The target is a bacterial YgiT-type zinc finger domain-containing protein: MGSAIRETYSEQHVTYTLEMDGKFYIVEHVPARVCLETGEQYFAPETVENIQKIIWGQRKPVKVIETPVYEFGLVATHP

The starting binder is a nanobody (VHH): EVQLVESGGGLVKPGGSLRLSCAASGFTISDYAMAWFRQAPGKEREFVSAITAGGSTAYADSVKGRFTISRDNAKNSLYLQMNSLRAEDTAVYYCARHSDRLGVSSSSGKVYWGQGTLVTVSS

Folding the sequences together gives this model.
Amino acid sequence: MGSAIRETYSEQHVTYTLEMDGKFYIVEHVPARVCLETGEQYFAPETVENIQKIIWGQRKPVKVIETPVYEFGLVATHP
Amino acid sequence: EVQLVESGGGLVKPGGSLRLSCAASGFTISDYAMAWFRQAPGKEREFVSAITAGGSTAYADSVKGRFTISRDNAKNSLYLQMNSLRAEDTAVYYCARHSDRLGVSSSSGKVYWGQGTLVTVSS
Repeated sequence: MGSAIRETYSEQHVTYTLEMDGKFYIVEHVPARVCLETGEQYFAPETVENIQKIIWGQRKPVKVIETPVYEFGLVATHP
Repeated sequence: EVQLVESGGGLVKPGGSLRLSCAASGFTISDYAMAWFRQAPGKEREFVSAITAGGSTAYADSVKGRFTISRDNAKNSLYLQMNSLRAEDTAVYYCARHSDRLGVSSSSGKVYWGQGTLVTVSS
């Protein structure tokens, strides 16, 4: 009897990330609808427009963070 | 298949003008934010100008007042009018599309790039 309504949405604030030229640009506290069953995030049209303005509108970042980057590869064998 | 093909680059004297074009195929240009970036030899690619899906525009401080971004939705094309060109504007210019369309998206954003068109400003 659960087949008719299988997706439940919650209004949340999430982090959006853009990768460009090996750099990551982060927009925090973005309003989103989150599917509780899958974790998928959906943004309203006006939210997407605002993300685009923030990222490509040359706004000053509020902070810069350092984040570790790893190269995928084989793990060295033990001695 | 998403394609962005830039044209209109060339050699121009300081103070001159050029108009760059970017023909888009495989998507409707008015559904996405579009931008121009440029890359001088040995430098990182830098932002020049953008137009959002809703039509709002932005410009890097270095080009404000000299460059104008526009689009023609009927021709599915993006343009950059470059006036009062300077030697510092010499670069390969790239058309770019933001991956997220106007509407709901479930993924992190990416940028789709054209192959570039060379602009040389020299005496």

The site spans a target helix (P45 to W56), strands around Y16, L18 and Q41, and adjoining loops. It mixes hydrophobic side chains, including M20, F43 and W56, with charged ones such as E49.

All structures and effects on binding here are computed predictions, not measurements. Numbering runs sequentially along each chain, without an antibody scheme. Every mutation is made in the parent, meaning the best binder so far.

## Step 1: L102W

Problem: L102 in the binder's CDR3 rests against target P45. Assume L102W is introduced. Is binding predicted to drop?

Solution: No, it is predicted to rise, and this variant becomes the parent. W102 keeps the same partner, and its broad ring probably covers the proline better.

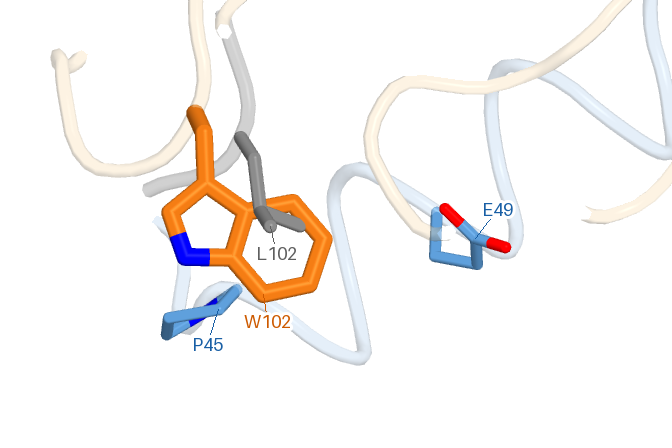
L102W is shown by target P45 and E49, with the old side chain gray, the new one orange and target residues blue. The close-ups each come from a single predicted structure, whose polar contacts are dashed; the description keeps to bonds found in a majority of the models.

## Step 2: G103L

Problem: G103 in CDR3 only grazes target F43 and V48. How does G103L change affinity?

Solution: It probably lowers it, so the parent stays. Leucine gains no real contact, although binder H98 now meets target L18. The loop may need glycine's flexibility.

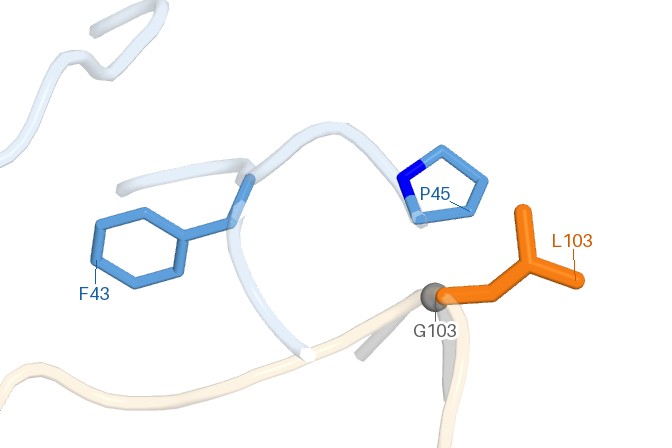
G103L is shown with target F43 and P45.

## Step 3: V111Y

Problem: V111 in CDR3 nestles among target L18, M20 and W56. Does V111Y help or harm binding?

Solution: It greatly harms predicted binding and is discarded. The binder can no longer be placed reliably, perhaps because tyrosine is too large for this space.

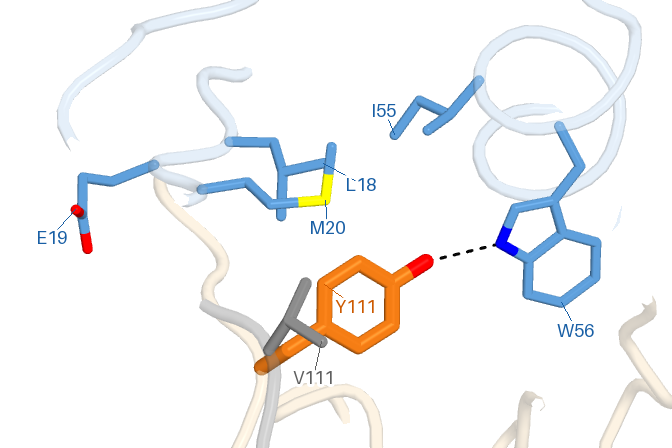
V111Y is shown with target L18, M20, I55 and W56.

## Step 4: V111K

Problem: Assume V111K replaces the same valine, which touches target L18, M20 and W56. Is binding predicted to drop?

Solution: Yes, sharply, so valine stays. No dependable binding arrangement emerges. Burying a charge among hydrophobic side chains is likely costly.

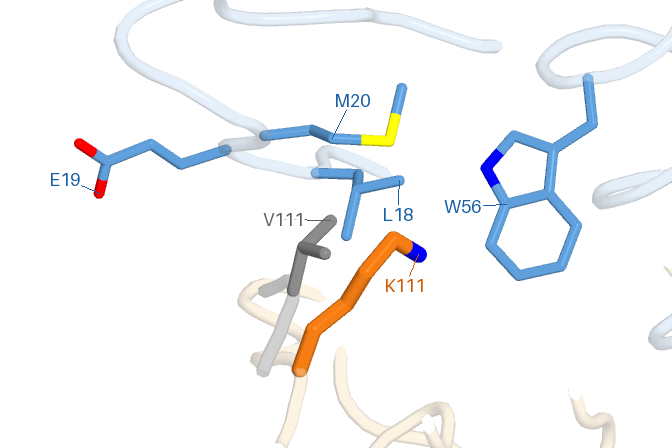
V111K is shown with target L18, E19, M20 and W56.

## Step 5: K110I

Problem: K110 in CDR3 makes scant contact with target L18 and E19. How does K110I change affinity?

Solution: It probably leaves it about unchanged, and the parent is kept. Isoleucine makes equally little contact, suggesting that this side chain matters little. Nearby, binder G109 gains a backbone hydrogen bond to target Y16, while binder S107 loses one to target T17.

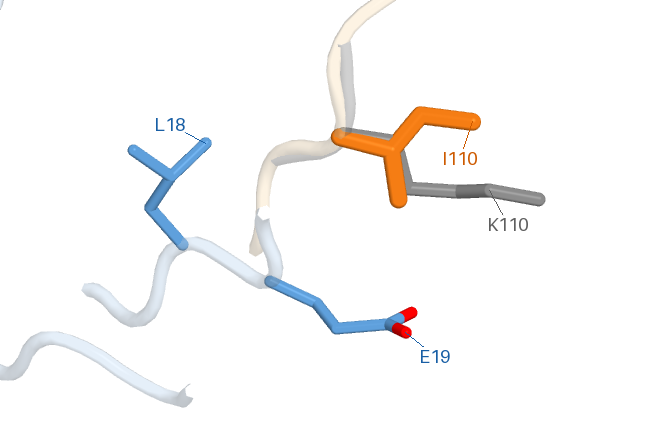
K110I is shown with target L18 and E19.

## Step 6: A58Y

Problem: A58 in CDR2 brushes target W56 and G57. Does A58Y help or harm binding?

Solution: It is predicted to harm it and is not kept. Tyrosine reaches target K53, but binder V111 loses contact with target W56. The ring may nudge the binder out of position.

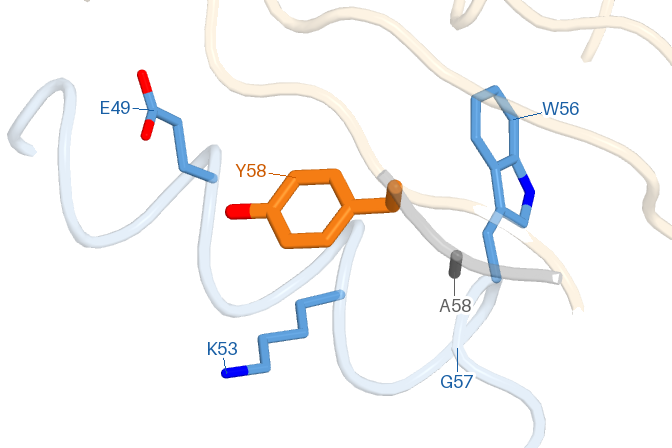
A58Y is shown with target E49, K53, W56 and G57.

## Step 7: R97G

Problem: R97 in CDR3 has only marginal contact with target W56. Assume R97G is introduced. Is binding predicted to drop?

Solution: Yes, it is predicted to drop, so arginine stays. The contacts are unchanged and do not explain this. Glycine may loosen the base of the loop.

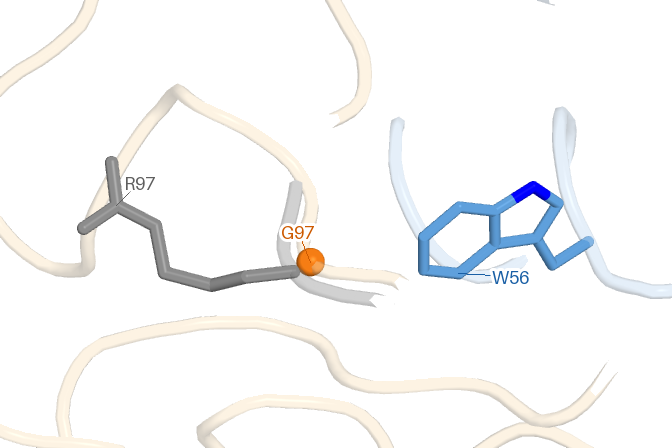
R97G is shown with target W56.

## Step 8: V111W

Problem: Binder V111 sits against target L18, M20 and W56. How does V111W change affinity?

Solution: It probably lowers it greatly, and the parent stands. The modelled complex is unreliable. Tryptophan is hydrophobic, so its bulk is the likely obstacle.

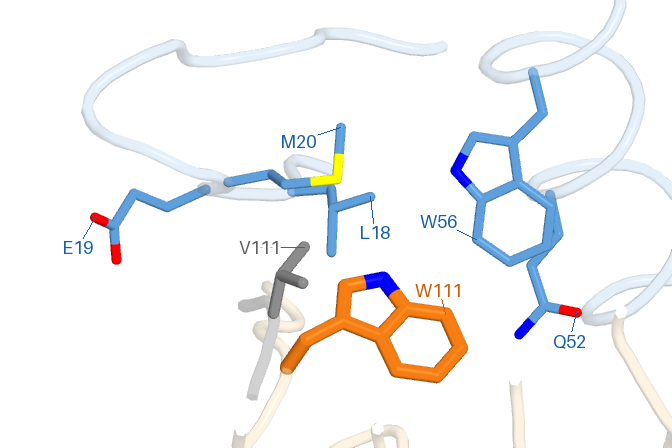
V111W is shown with target L18, M20, Q52 and W56.

## Step 9: A33L

Problem: A33 in CDR1 lies against Q52 and W56 on the target helix. Does A33L help or harm binding?

Solution: It severely harms predicted binding and is rejected. The binder's position becomes uncertain. There is probably little room for more than a methyl group so near the helix.

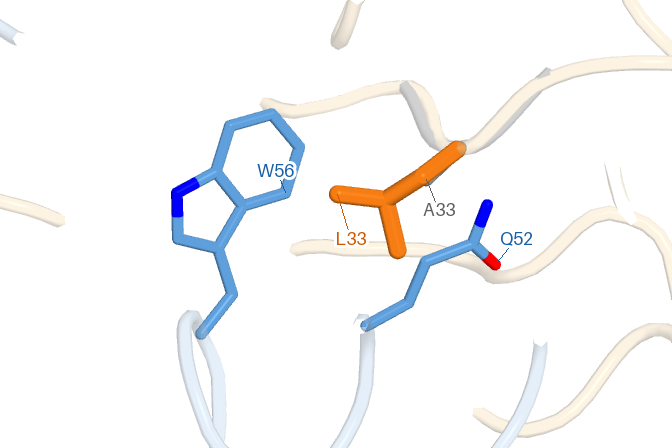
A33L is laid onto the parent's pose beside target Q52 and W56.

## Step 10: V111I

Problem: Assume V111I adds one carbon to the valine facing target L18, M20 and W56. Is binding predicted to drop?

Solution: Yes, though less than with the other replacements, and valine is retained. Isoleucine keeps the same partners, so even a little extra volume seems to strain the fit.

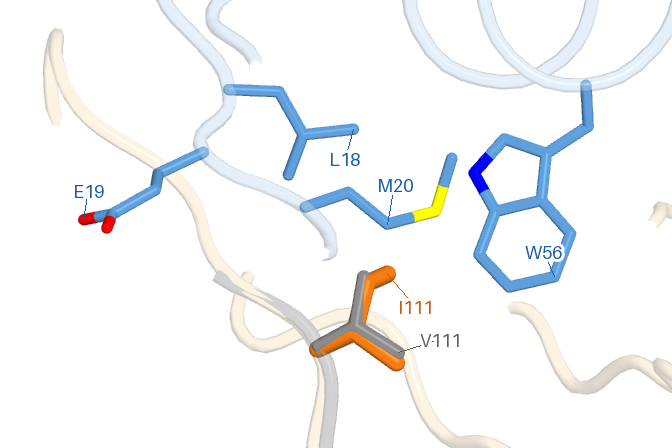
V111I is shown with target L18, E19, M20 and W56.

## Step 11: G103I

Problem: Binder G103 skims target F43 and V48. How does G103I change affinity?

Solution: It probably lowers it steeply, so glycine stays. No trustworthy pose results. Isoleucine branches closer to the backbone than leucine does, which may restrict the loop more.

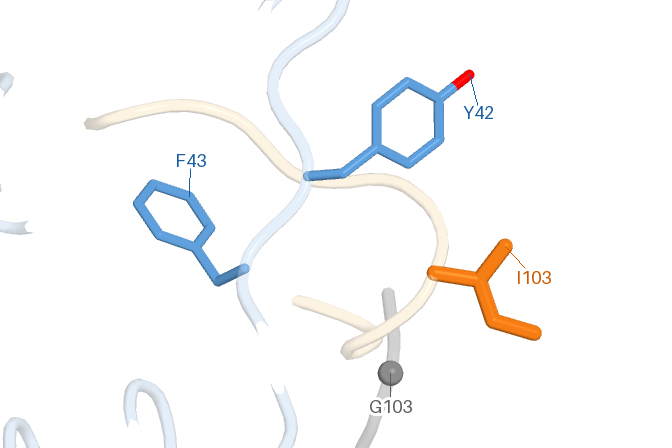
G103I is shown with target Y42 and F43.

## Step 12: A50Y

Problem: A50 in CDR2 touches target W56. Does A50Y help or harm binding?

Solution: It is expected to harm it and is set aside. Tyrosine contacts target W56 and K53, but binder T52 and S56 lose their hydrogen bonds to target E49. The added packing apparently fails to repay that loss.

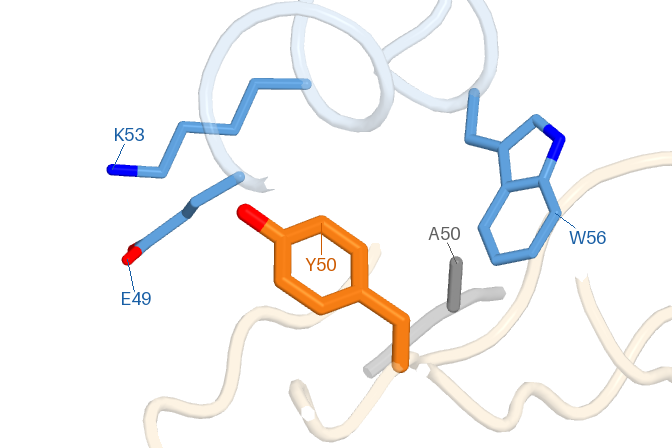
A50Y is shown with target E49, K53 and W56.

## Step 13: D100L

Problem: D100 in CDR3 leans on target Y16 and hydrogen-bonds to it. Assume D100L is introduced. Is binding predicted to drop?

Solution: No, it is predicted to rise, making L102W+D100L the parent. Leucine gives up the hydrogen bond but contacts target Y16, F43, V48 and I51, while binder H98 gains packing against target Y16 and L18. This hydrophobic patch probably suits leucine better than a partly buried charge.

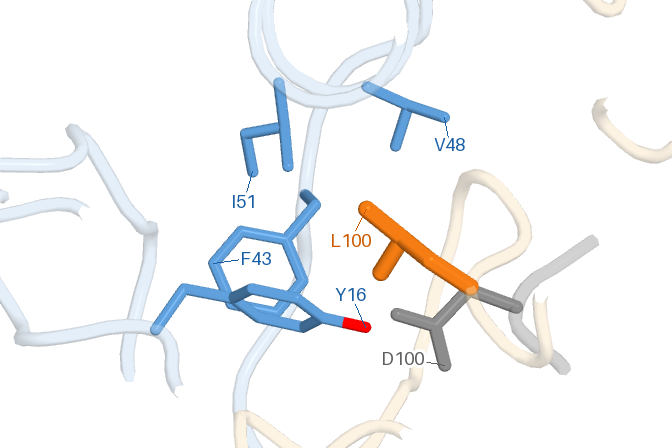
D100L is shown with target Y16, F43, V48 and I51.

## Step 14: T52E

Problem: T52 in CDR2 touches target E49 and Q52, hydrogen-bonding to the former. How does T52E change affinity?

Solution: It probably lowers it a great deal, so threonine stays. The binder has no reliable placement. Glutamate is longer, lacks the hydroxyl and may repel target E49.

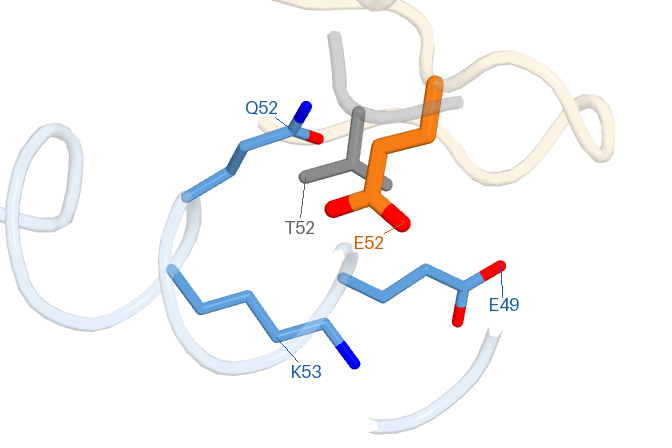
T52E is shown with target E49, Q52 and K53.

## Step 15: G103V

Problem: In the current parent, G103 forms a backbone-to-backbone hydrogen bond with target F43. Does G103V help or harm binding?

Solution: It badly harms predicted binding and is dropped. Valine loses that bond and hardly meets F43, although binder S107 gains a hydrogen bond to target Q41. All three replacements suggest that the loop's shape depends on glycine.

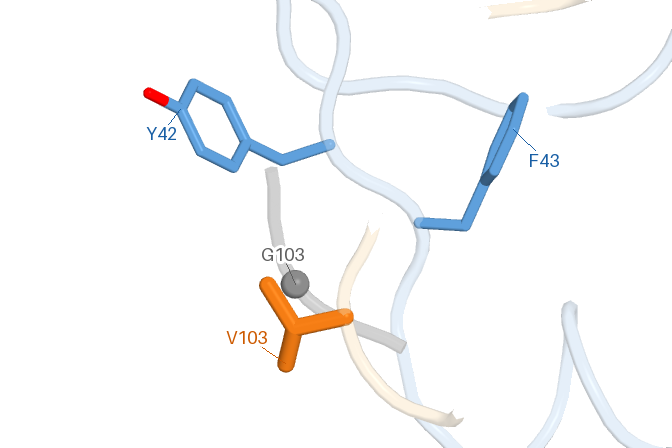
G103V is shown with target Y42 and F43.

## Step 16: S107H

Problem: S107 in CDR3 rests on target Y16 and pairs its backbone with that of target T17. Assume S107H is introduced. Is binding predicted to drop?

Solution: Yes, by a wide margin, so serine stays. The backbone hydrogen bond disappears, and histidine scarcely touches either partner. Its ring probably holds the loop away from the target strand.

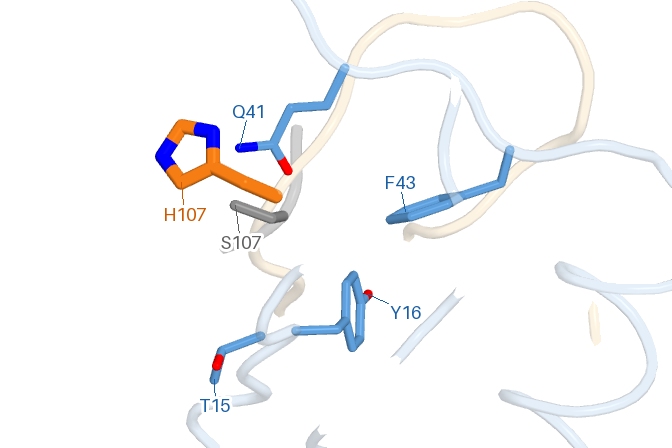
S107H is shown with target T15, Y16, Q41 and F43.

## Step 17: S56T

Problem: S56 in CDR2 now has only slight contact with target E49 and K53. How does S56T change affinity?

Solution: It probably lowers it, and the parent is unchanged. Threonine hydrogen-bonds to target E49 and packs against K53, so the contacts do not explain the decline.

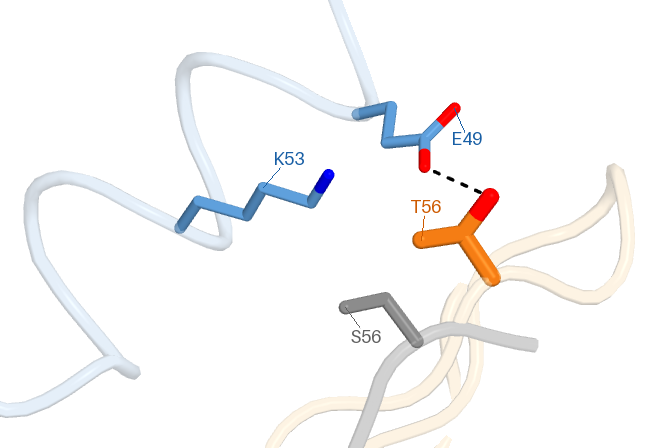
S56T is shown with target E49 and K53.

## Step 18: T52K

Problem: Binder T52 hydrogen-bonds to target E49 and also touches target Q52. Does T52K help or harm binding?

Solution: It is predicted to harm it greatly and is not adopted. No convincing complex results. Since both charges fare poorly, threonine's compact shape and hydroxyl probably matter more than charge matching.

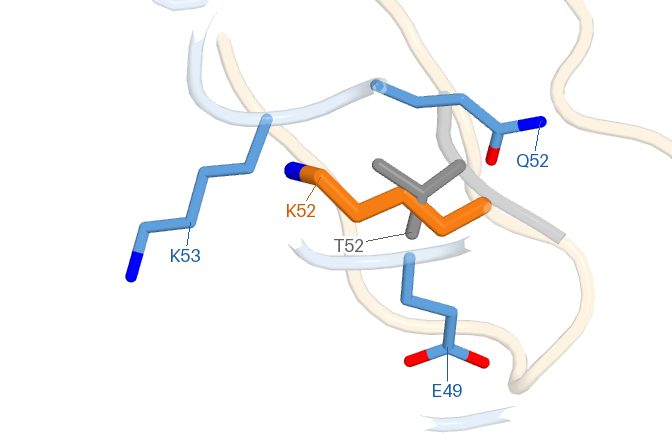
T52K is shown with target E49, Q52 and K53.

## Step 19: M34V

Problem: M34 in CDR1 hardly reaches target W56. Assume M34V is introduced. Is binding predicted to drop?

Solution: No, it is predicted to rise, and the mutation is kept. Valine also has little contact, but binder V104 now meets target Y42, and binder S107 hydrogen-bonds to target Q41. This position usually faces the nanobody's core, so repacking there may shift CDR3 indirectly.

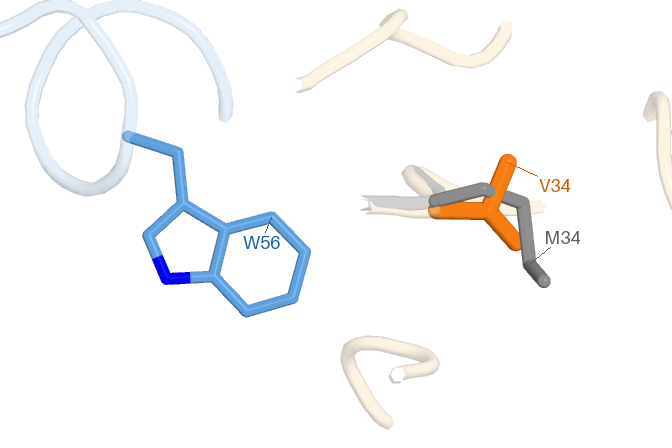
M34V is shown with target W56.

## The resulting design

The best design, predicted to bind far better than the start, carries M34V+D100L+L102W: EVQLVESGGGLVKPGGSLRLSCAASGFTISDYAVAWFRQAPGKEREFVSAITAGGSTAYADSVKGRFTISRDNAKNSLYLQMNSLRAEDTAVYYCARHSLRWGVSSSSGKVYWGQGTLVTVSS

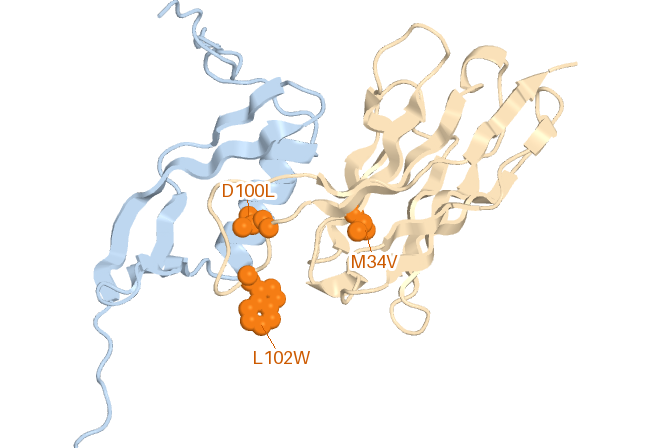
The whole final complex is shown with the target pale blue, the binder pale orange and side chains that differ from the start as orange spheres.

## What this target wants

The final modelled interface is moderately confident. Binder A33, A35, F37, F47, A50, H98 and V111 surround target W56. CDR3 makes backbone hydrogen bonds to target T17, E19, Q41 and F43, while binder E44 and R45 form salt bridges with target K23 and D21, respectively.

The predictions favor hydrophobic side chains where there is room: leucine at binder position 100 for the patch around target F43, and tryptophan at 102 against target P45. Elsewhere in the binder they favor compact residues: alanine at 33, 50 and 58, valine at 34 and 111, glycine at 103, serine at 56 and 107, and threonine at 52 to hydrogen-bond with target E49.

They disfavor added bulk around target W56, long charged residues at binder positions 52 and 111, glycine at 97, and side chains that disrupt the pairing of CDR3 with the target's backbone.